Nanobody design against a Bacteroidota sigma-70 region 2 protein

The site on this target mixes exposed hydrophobic side chains with acidic and basic ones, spread over helices, a short loop and the end of the chain. A binder has to cover the greasy parts without burying a charge that has no partner. The target is an RNA polymerase sigma-70 region 2 domain-containing protein from a Bacteroidota bacterium, possibly just one domain of it, and the binder is a 123-residue nanobody. Every structure and binding effect described here is computed, not measured.

Target sequence: MMNQYNDWTDDDTRWVKRELAKRKRLVDELRSFGVDLEDIVQEVSIRVWRGLCRYDPTKASRETWMTRQLEFALRDIRRKIDRGKF

Starting nanobody: QVQLQESGGGLVQAGSSLRLACAATGSDFRILSMGWYRQAPGKQRGMVAIIKILGSINYADSVKGRFTISRDNAKNTVYLQMNSLKPEDTATYYCHAKVVREEGGTPVNYDYWGQGTQVTVSS

Predicted starting complex, target first:
Amino acid sequence: MMNQYNDWTDDDTRWVKRELAKRKRLVDELRSFGVDLEDIVQEVSIRVWRGLCRYDPTKASRETWMTRQLEFALRDIRRKIDRGKF
Amino acid sequence: QVQLQESGGGLVQAGSSLRLACAATGSDFRILSMGWYRQAPGKQRGMVAIIKILGSINYADSVKGRFTISRDNAKNTVYLQMNSLKPEDTATYYCHAKVVREEGGTPVNYDYWGQGTQVTVSS
């Protein structure tokens, strides 16, 4: 479902990079397995963007919702690597 | 240990298509990327197409638009669909996998290579 809140801008990409910088421990763990930072940024961005299709402004700010999606994305990426499924 | 088995090579005429497959088998491995390299006589082995665990794909410029890499997660198998083949595509094609293992709690990356499959494109 598309809505008016899922337009993605350069500001949103910069936001993702800033939020990943705040979560250095989790990002460093992913990188220690050989996963490139560029790929982490791209995958997190895609997942946050997809999550905006479900965003409801009556329940949370856009930034609060995006933060939740980013945190879920990082945990899911780590779990995918841990499971060893390609 | 990881074993890579290529299949699908052969001799074809220019303009034809081939589909290569590479299956990864073994135990205690986590694959970070899989793909294909090729080497013609007298040349260095070069990247053709790589698909990484998070889904990003890299192609050599010489094959973009003609070759497509894909994966079947259920079988730990990658495929290379090679369309519009040219004589310059003639090479031995090697499957490659980058794998991570934990050694004493520390992640270590390993490169595994298949034995290679010959692709020959006649004019």

Numbering runs sequentially along each chain, not by an antibody scheme. In the starting model, the binder's I31, M34, I51, I53, R71, N73 and V78 gather around the target's terminal F86, while L32, V100, E102 and P107 meet target F33. Binder K52 and S56 engage the target's acidic D36/D39 patch, and binder R30 pairs with target D82. Each mutant is made from the current lead, initially this design, and compared with it. All substitutions are in the binder.

1. I51F/P107M is a poorer predicted binder than the starting design. In CDR2, F51 touches target F86 as the isoleucine does. In CDR3, M107 keeps target F33 but loses the proline's contact with target S32. Lost contact, a looser loop or crowding near F86 could each be responsible, and the lead is unchanged.

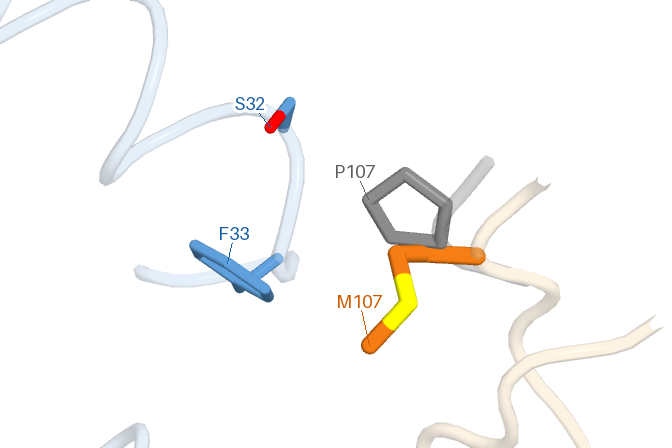
P107M beside target S32 and F33, with the old side chain in gray, the new one in orange and target residues in blue. Each close-up shows one of several predicted models, with close polar atoms joined by dashes; the description keeps to bonds found in a majority of the models.

2. I31A/L32Y/P107S scores far below the current lead, and the model cannot place it reliably. In the lead, I31 rests against target F86, L32 against target F33 and G34, and P107 against target S32 and F33. Shrinking one nonpolar side chain and adding hydroxyls at the other positions plausibly weakens the cover over both phenylalanines.

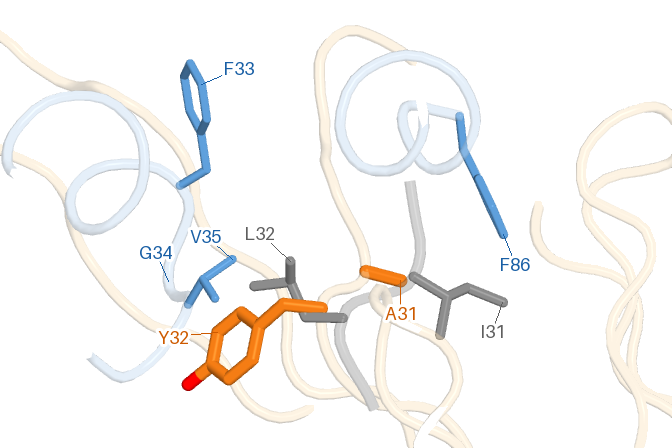
L32Y and I31A with target F33, G34, V35 and F86.

3. L32P/S56E is expected to be a much weaker binder. Its placement is uncertain, so only the old contacts can guide a reading. Proline may distort CDR1 where L32 meets target F33 and G34, and glutamate puts a negative charge where S56 hydrogen-bonds to the already negative target D39.

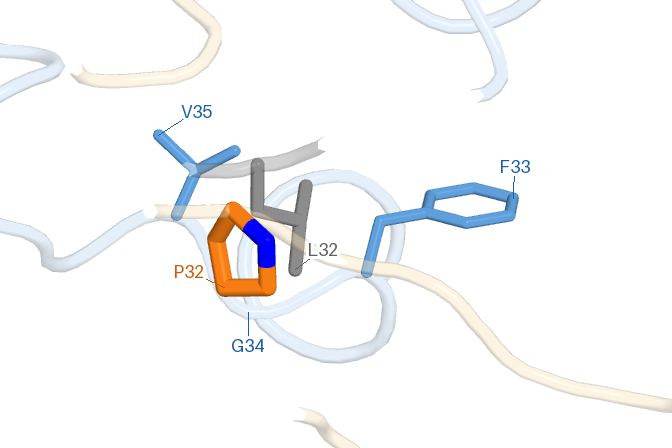
L32P with target F33, G34 and V35.

4. L32I/E102L is a better predicted binder and becomes the current lead. I32 still contacts target F33 and G34, and L102 lies against F33 as the glutamate does. Elsewhere, binder N73 gains a hydrogen bond to the backbone of target F86, while binder R30 loses its close packing with target D82. A slightly better fit around F33 is possible, but neither substitution can be credited alone.

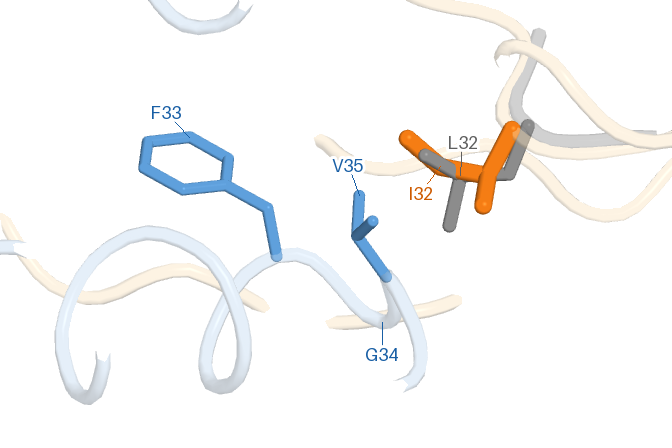
L32I with target F33, G34 and V35.

5. F29V/S33A scores above the current lead and replaces it. Both CDR1 positions are peripheral: before and after, residue 29 only grazes target G84 and residue 33 only grazes target F86. The contacts do not explain the gain, which may come from how the loop holds its shape.

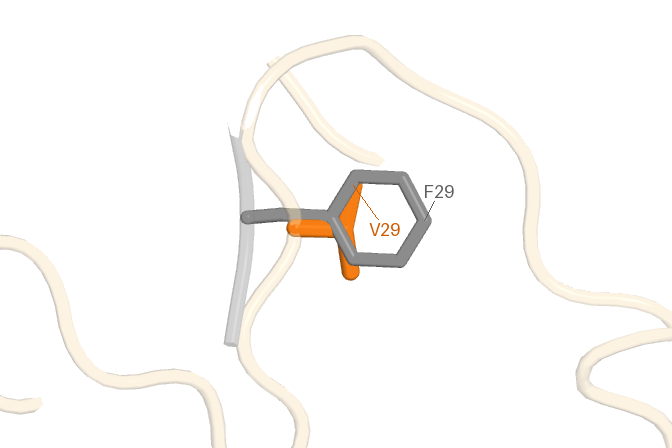
F29V, with no target residue close enough to be drawn.

6. R30V/I51W is a far poorer predicted binder, with no dependable binding arrangement. In the lead, R30 lies along target G84 and I51 touches target F86. Valine gives up the arginine's reach and charge, and tryptophan may be too large for the space around F86.

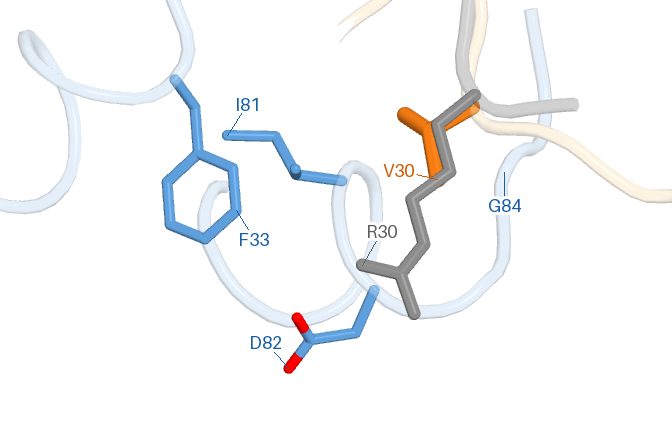
R30V, laid onto the earlier design's pose, with target F33, I81, D82 and G84.

7. N58E/K98R scores about level with the current lead, which stays in place. Neither position, one in CDR2 and one in CDR3, holds a steady target contact before or after. That fits the tolerance of both an added charge and a swap between basic side chains.

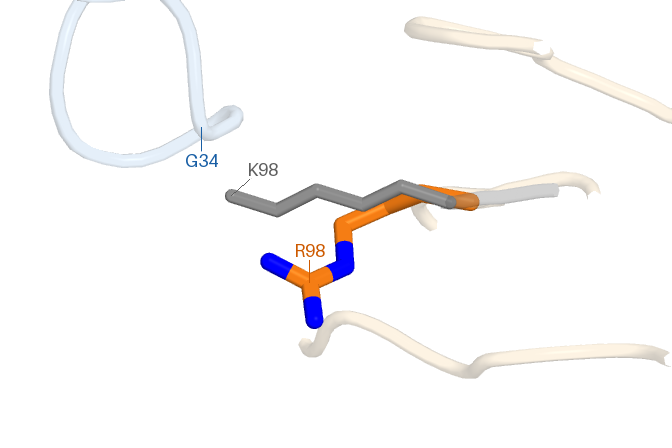
K98R near target G34.

8. R30N/P107I is expected to bind much more weakly, and its position on the target is unresolved. Asparagine shortens and neutralizes the side chain that contacts target G84. Isoleucine keeps position 107 nonpolar but lacks the ring that sits against target S32 and F33, so greasiness alone may not be enough there.

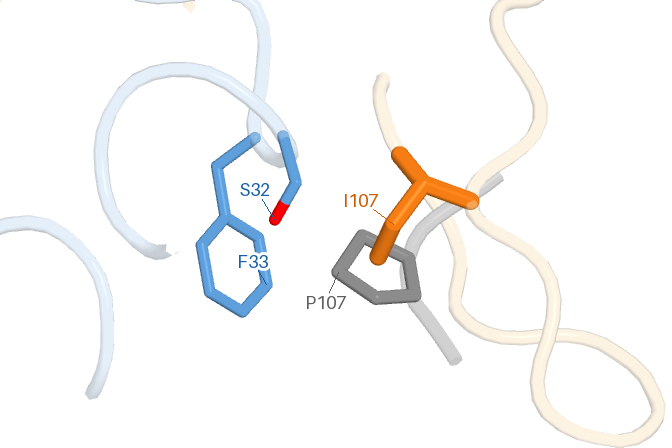
P107I with target S32 and F33.

9. K52H/L54S falls far below the current lead in predicted binding and yields no trustworthy complex. In the lead, K52 forms salt bridges with target D36 and D39, and L54 nestles among target V35, D39, E43 and I77. Histidine is shorter and mostly neutral, and serine is small and polar, so CDR2 probably loses both charge pairing and hydrophobic contact.

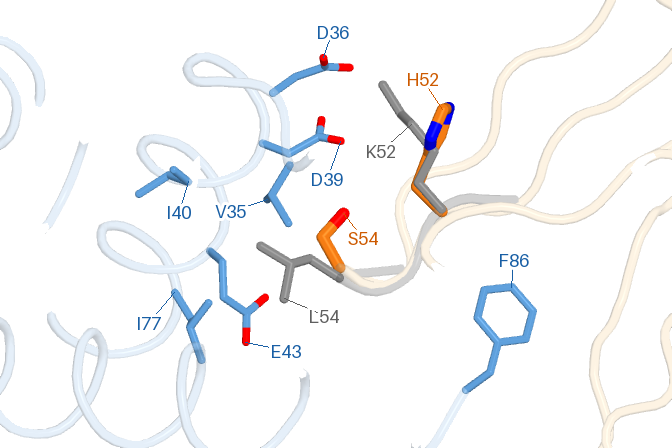
L54S and K52H, laid onto the earlier design's pose, with target residues including V35, D36, D39, E43 and I77.

10. N58E/K98R/V99T is a comparable predicted binder, and the lead is retained. None of these positions touches the target steadily, with either the old or the new side chain. Binder N109 does gain a hydrogen bond to the backbone of target F33. Comparison with mutant 7 links that bond to V99T, though it brings no clear advantage here.

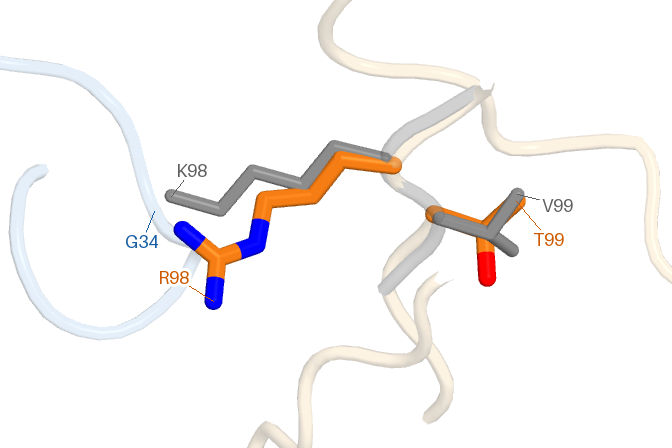
K98R and V99T near target G34.

11. R30F/V100I scores far below the current lead, and the model settles on no clear placement. Phenylalanine puts an uncharged ring where R30 meets target G84, close to the acidic target D82. Isoleucine adds a carbon where V100 contacts target F33. The lost charge looks the more drastic change, but this mutant does not separate the two.

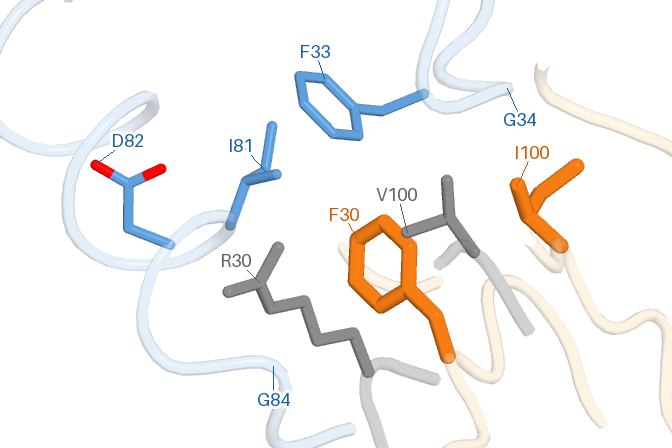
R30F and V100I with target F33, G34, I81, D82 and G84.

12. K52M/I53M is expected to be a far weaker binder and cannot be positioned with confidence. Methionine roughly keeps the lysine's length but cannot form its salt bridges to target D36 and D39. At position 53, a flexible chain replaces the branched one fitted against target K80, I81 and F86. Either loss could unsettle CDR2.

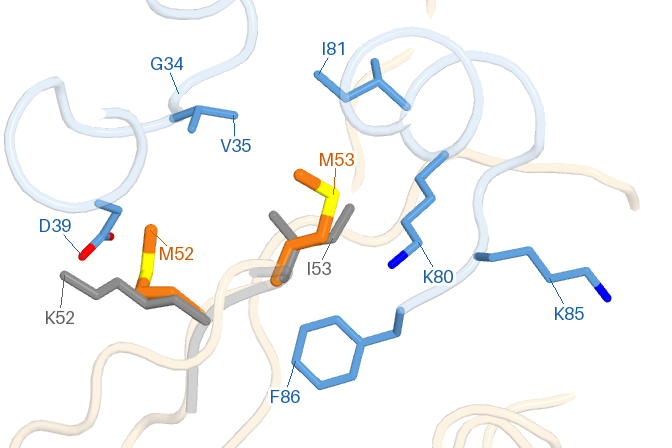
I53M and K52M with target residues including D39, K80, I81 and F86.

13. V29F/I32R/L102E is a much poorer predicted binder. F29 only brushes target G84, like the valine, and E102 keeps the leucine's contact with target F33. Whereas I32 touches target G34, R32 lies against target F33 and I81 and hydrogen-bonds to their backbones. Those new bonds may not repay the cost of placing a charge among nonpolar groups, although the mutant also reverses substitutions from both earlier gains.

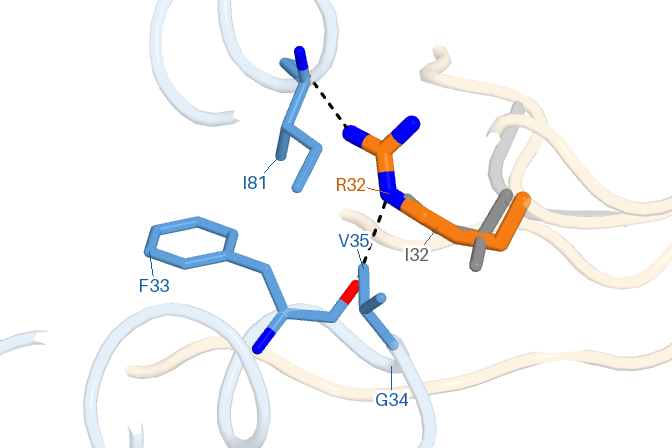
I32R with target F33, G34, V35 and I81.

14. V99T/L102E/V108I is expected to be a stronger binder and takes over as the current lead. Positions 99 and 108 make no steady target contact before or after, but the hydrogen bond from binder N109 to the target F33 backbone appears again, as in mutant 10. E102 keeps the contact with F33 despite lying near the like-charged target D82. The gain may reflect a better-set CDR3, and it suggests that L102E is not the main problem in mutant 13.

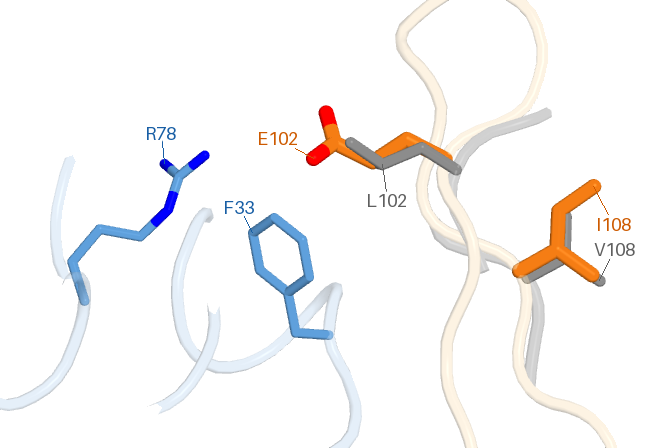
L102E and V108I with target F33 and R78.

15. R30L/I51S/L54F scores far below the current lead and has no reliable modelled complex. Leucine cannot keep R30's salt bridge to target D82, and serine offers target F86 less nonpolar surface than I51. Phenylalanine may also be too bulky where L54 fits among target V35, D39, I40, E43 and I77.

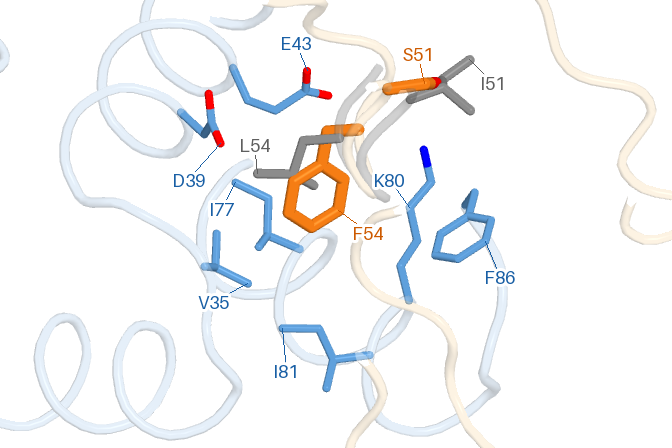
L54F and I51S with target residues including V35, D39, E43, I77 and F86.

16. I32V/L54F/V100K is a far poorer predicted binder, again of uncertain placement. Valine trims the side chain that now touches target V35, and lysine brings a charge to the spot where V100 meets target F33. L54F recurs from mutant 15, which is consistent with a poor fit between target V35 and I77 but does not prove one.

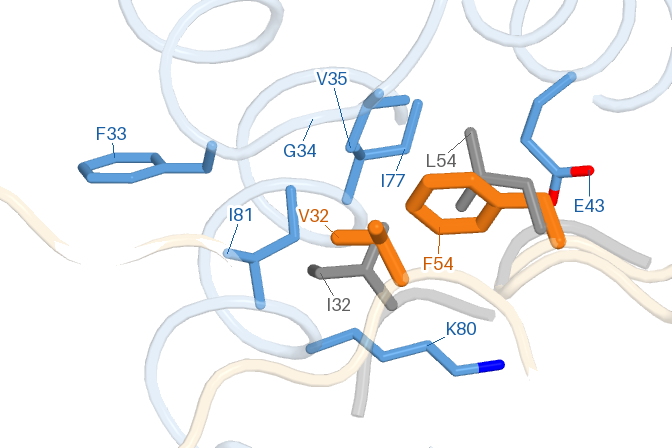
L54F and I32V with target residues including F33, V35, E43 and I77.

17. K52F/P107M is expected to bind far more weakly, and no convincing arrangement emerges. An aromatic ring cannot replace K52's salt bridges to target D36 and D39, and methionine displaces the proline from target S32 and F33. Mutant 1 carries P107M with a smaller drop, which hints that losing the lysine does much of the damage.

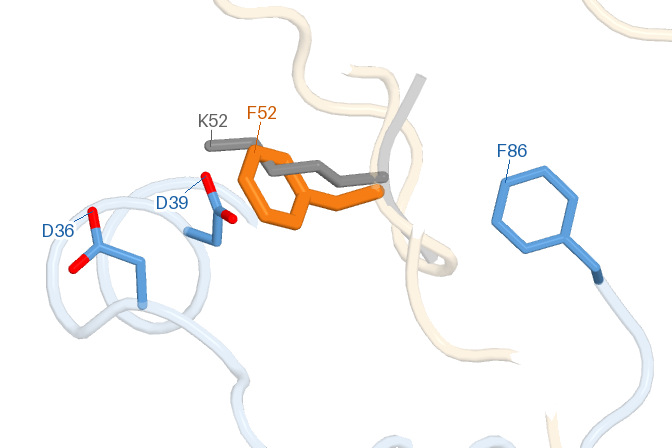
K52F with target D36, D39 and F86.

18. I51K/I53W scores far below the current lead, with its position on the target left in doubt. Lysine introduces a charge where I51 touches target F86. Tryptophan demands much more room than I53 occupies against target K80, I81 and F86. Both probably disturb the same hydrophobic pocket.

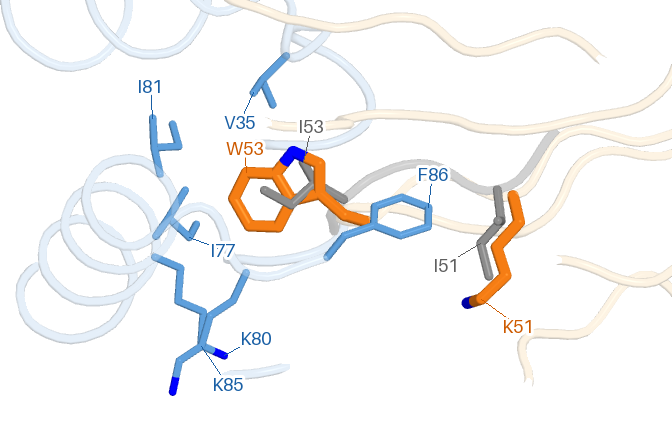
I53W and I51K with target residues including K80, I81 and F86.

The best design overall is mutant 14, a far better predicted binder than the start, with a confidently modelled interface. It carries F29V/L32I/S33A/V99T/V108I, and position 102 is back to its original glutamate.

Final nanobody: QVQLQESGGGLVQAGSSLRLACAATGSDVRIIAMGWYRQAPGKQRGMVAIIKILGSINYADSVKGRFTISRDNAKNTVYLQMNSLKPEDTATYYCHAKTVREEGGTPINYDYWGQGTQVTVSS

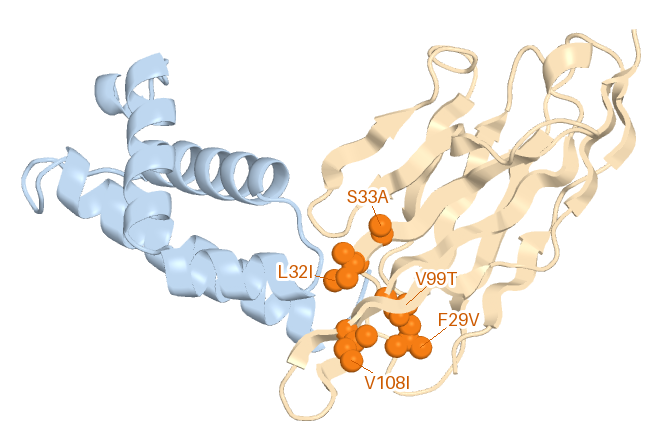
The final complex, with the target in pale blue, the binder in pale orange and the side chains that differ from the start as orange spheres.

The predictions favor a binder that covers both of the target's phenylalanines with compact side chains. Target F86 is enclosed by binder I31, M34, I51, I53 and V78, together with framework R71 and N73. Target F33 is met by binder V100, P107 and position 102, which accepts leucine or glutamate. Binder K98 and N109 hydrogen-bond to the backbones of target G34 and F33, respectively. Between these patches, the models favor branched aliphatic residues: binder I32 against target V35, and binder L54 against target V35, I40 and I77.

For the target's acidic residues, the predictions favor long, positive partners: binder K52 for D36 and D39, and binder R30 for D82, with the small hydrogen-bond donor S56 also serving D39. Every mutant that replaces R30, K52, I51, I53, L54 or P107 scores lower, though always alongside another substitution, so the individual costs are inferred. The changes to avoid appear to be removing those charges, opening the proline ring, and putting bulky rings or polar groups into the hydrophobic contacts. Predicted gains come with the core contacts intact, from mostly conservative or peripheral substitutions in CDR1 and CDR3.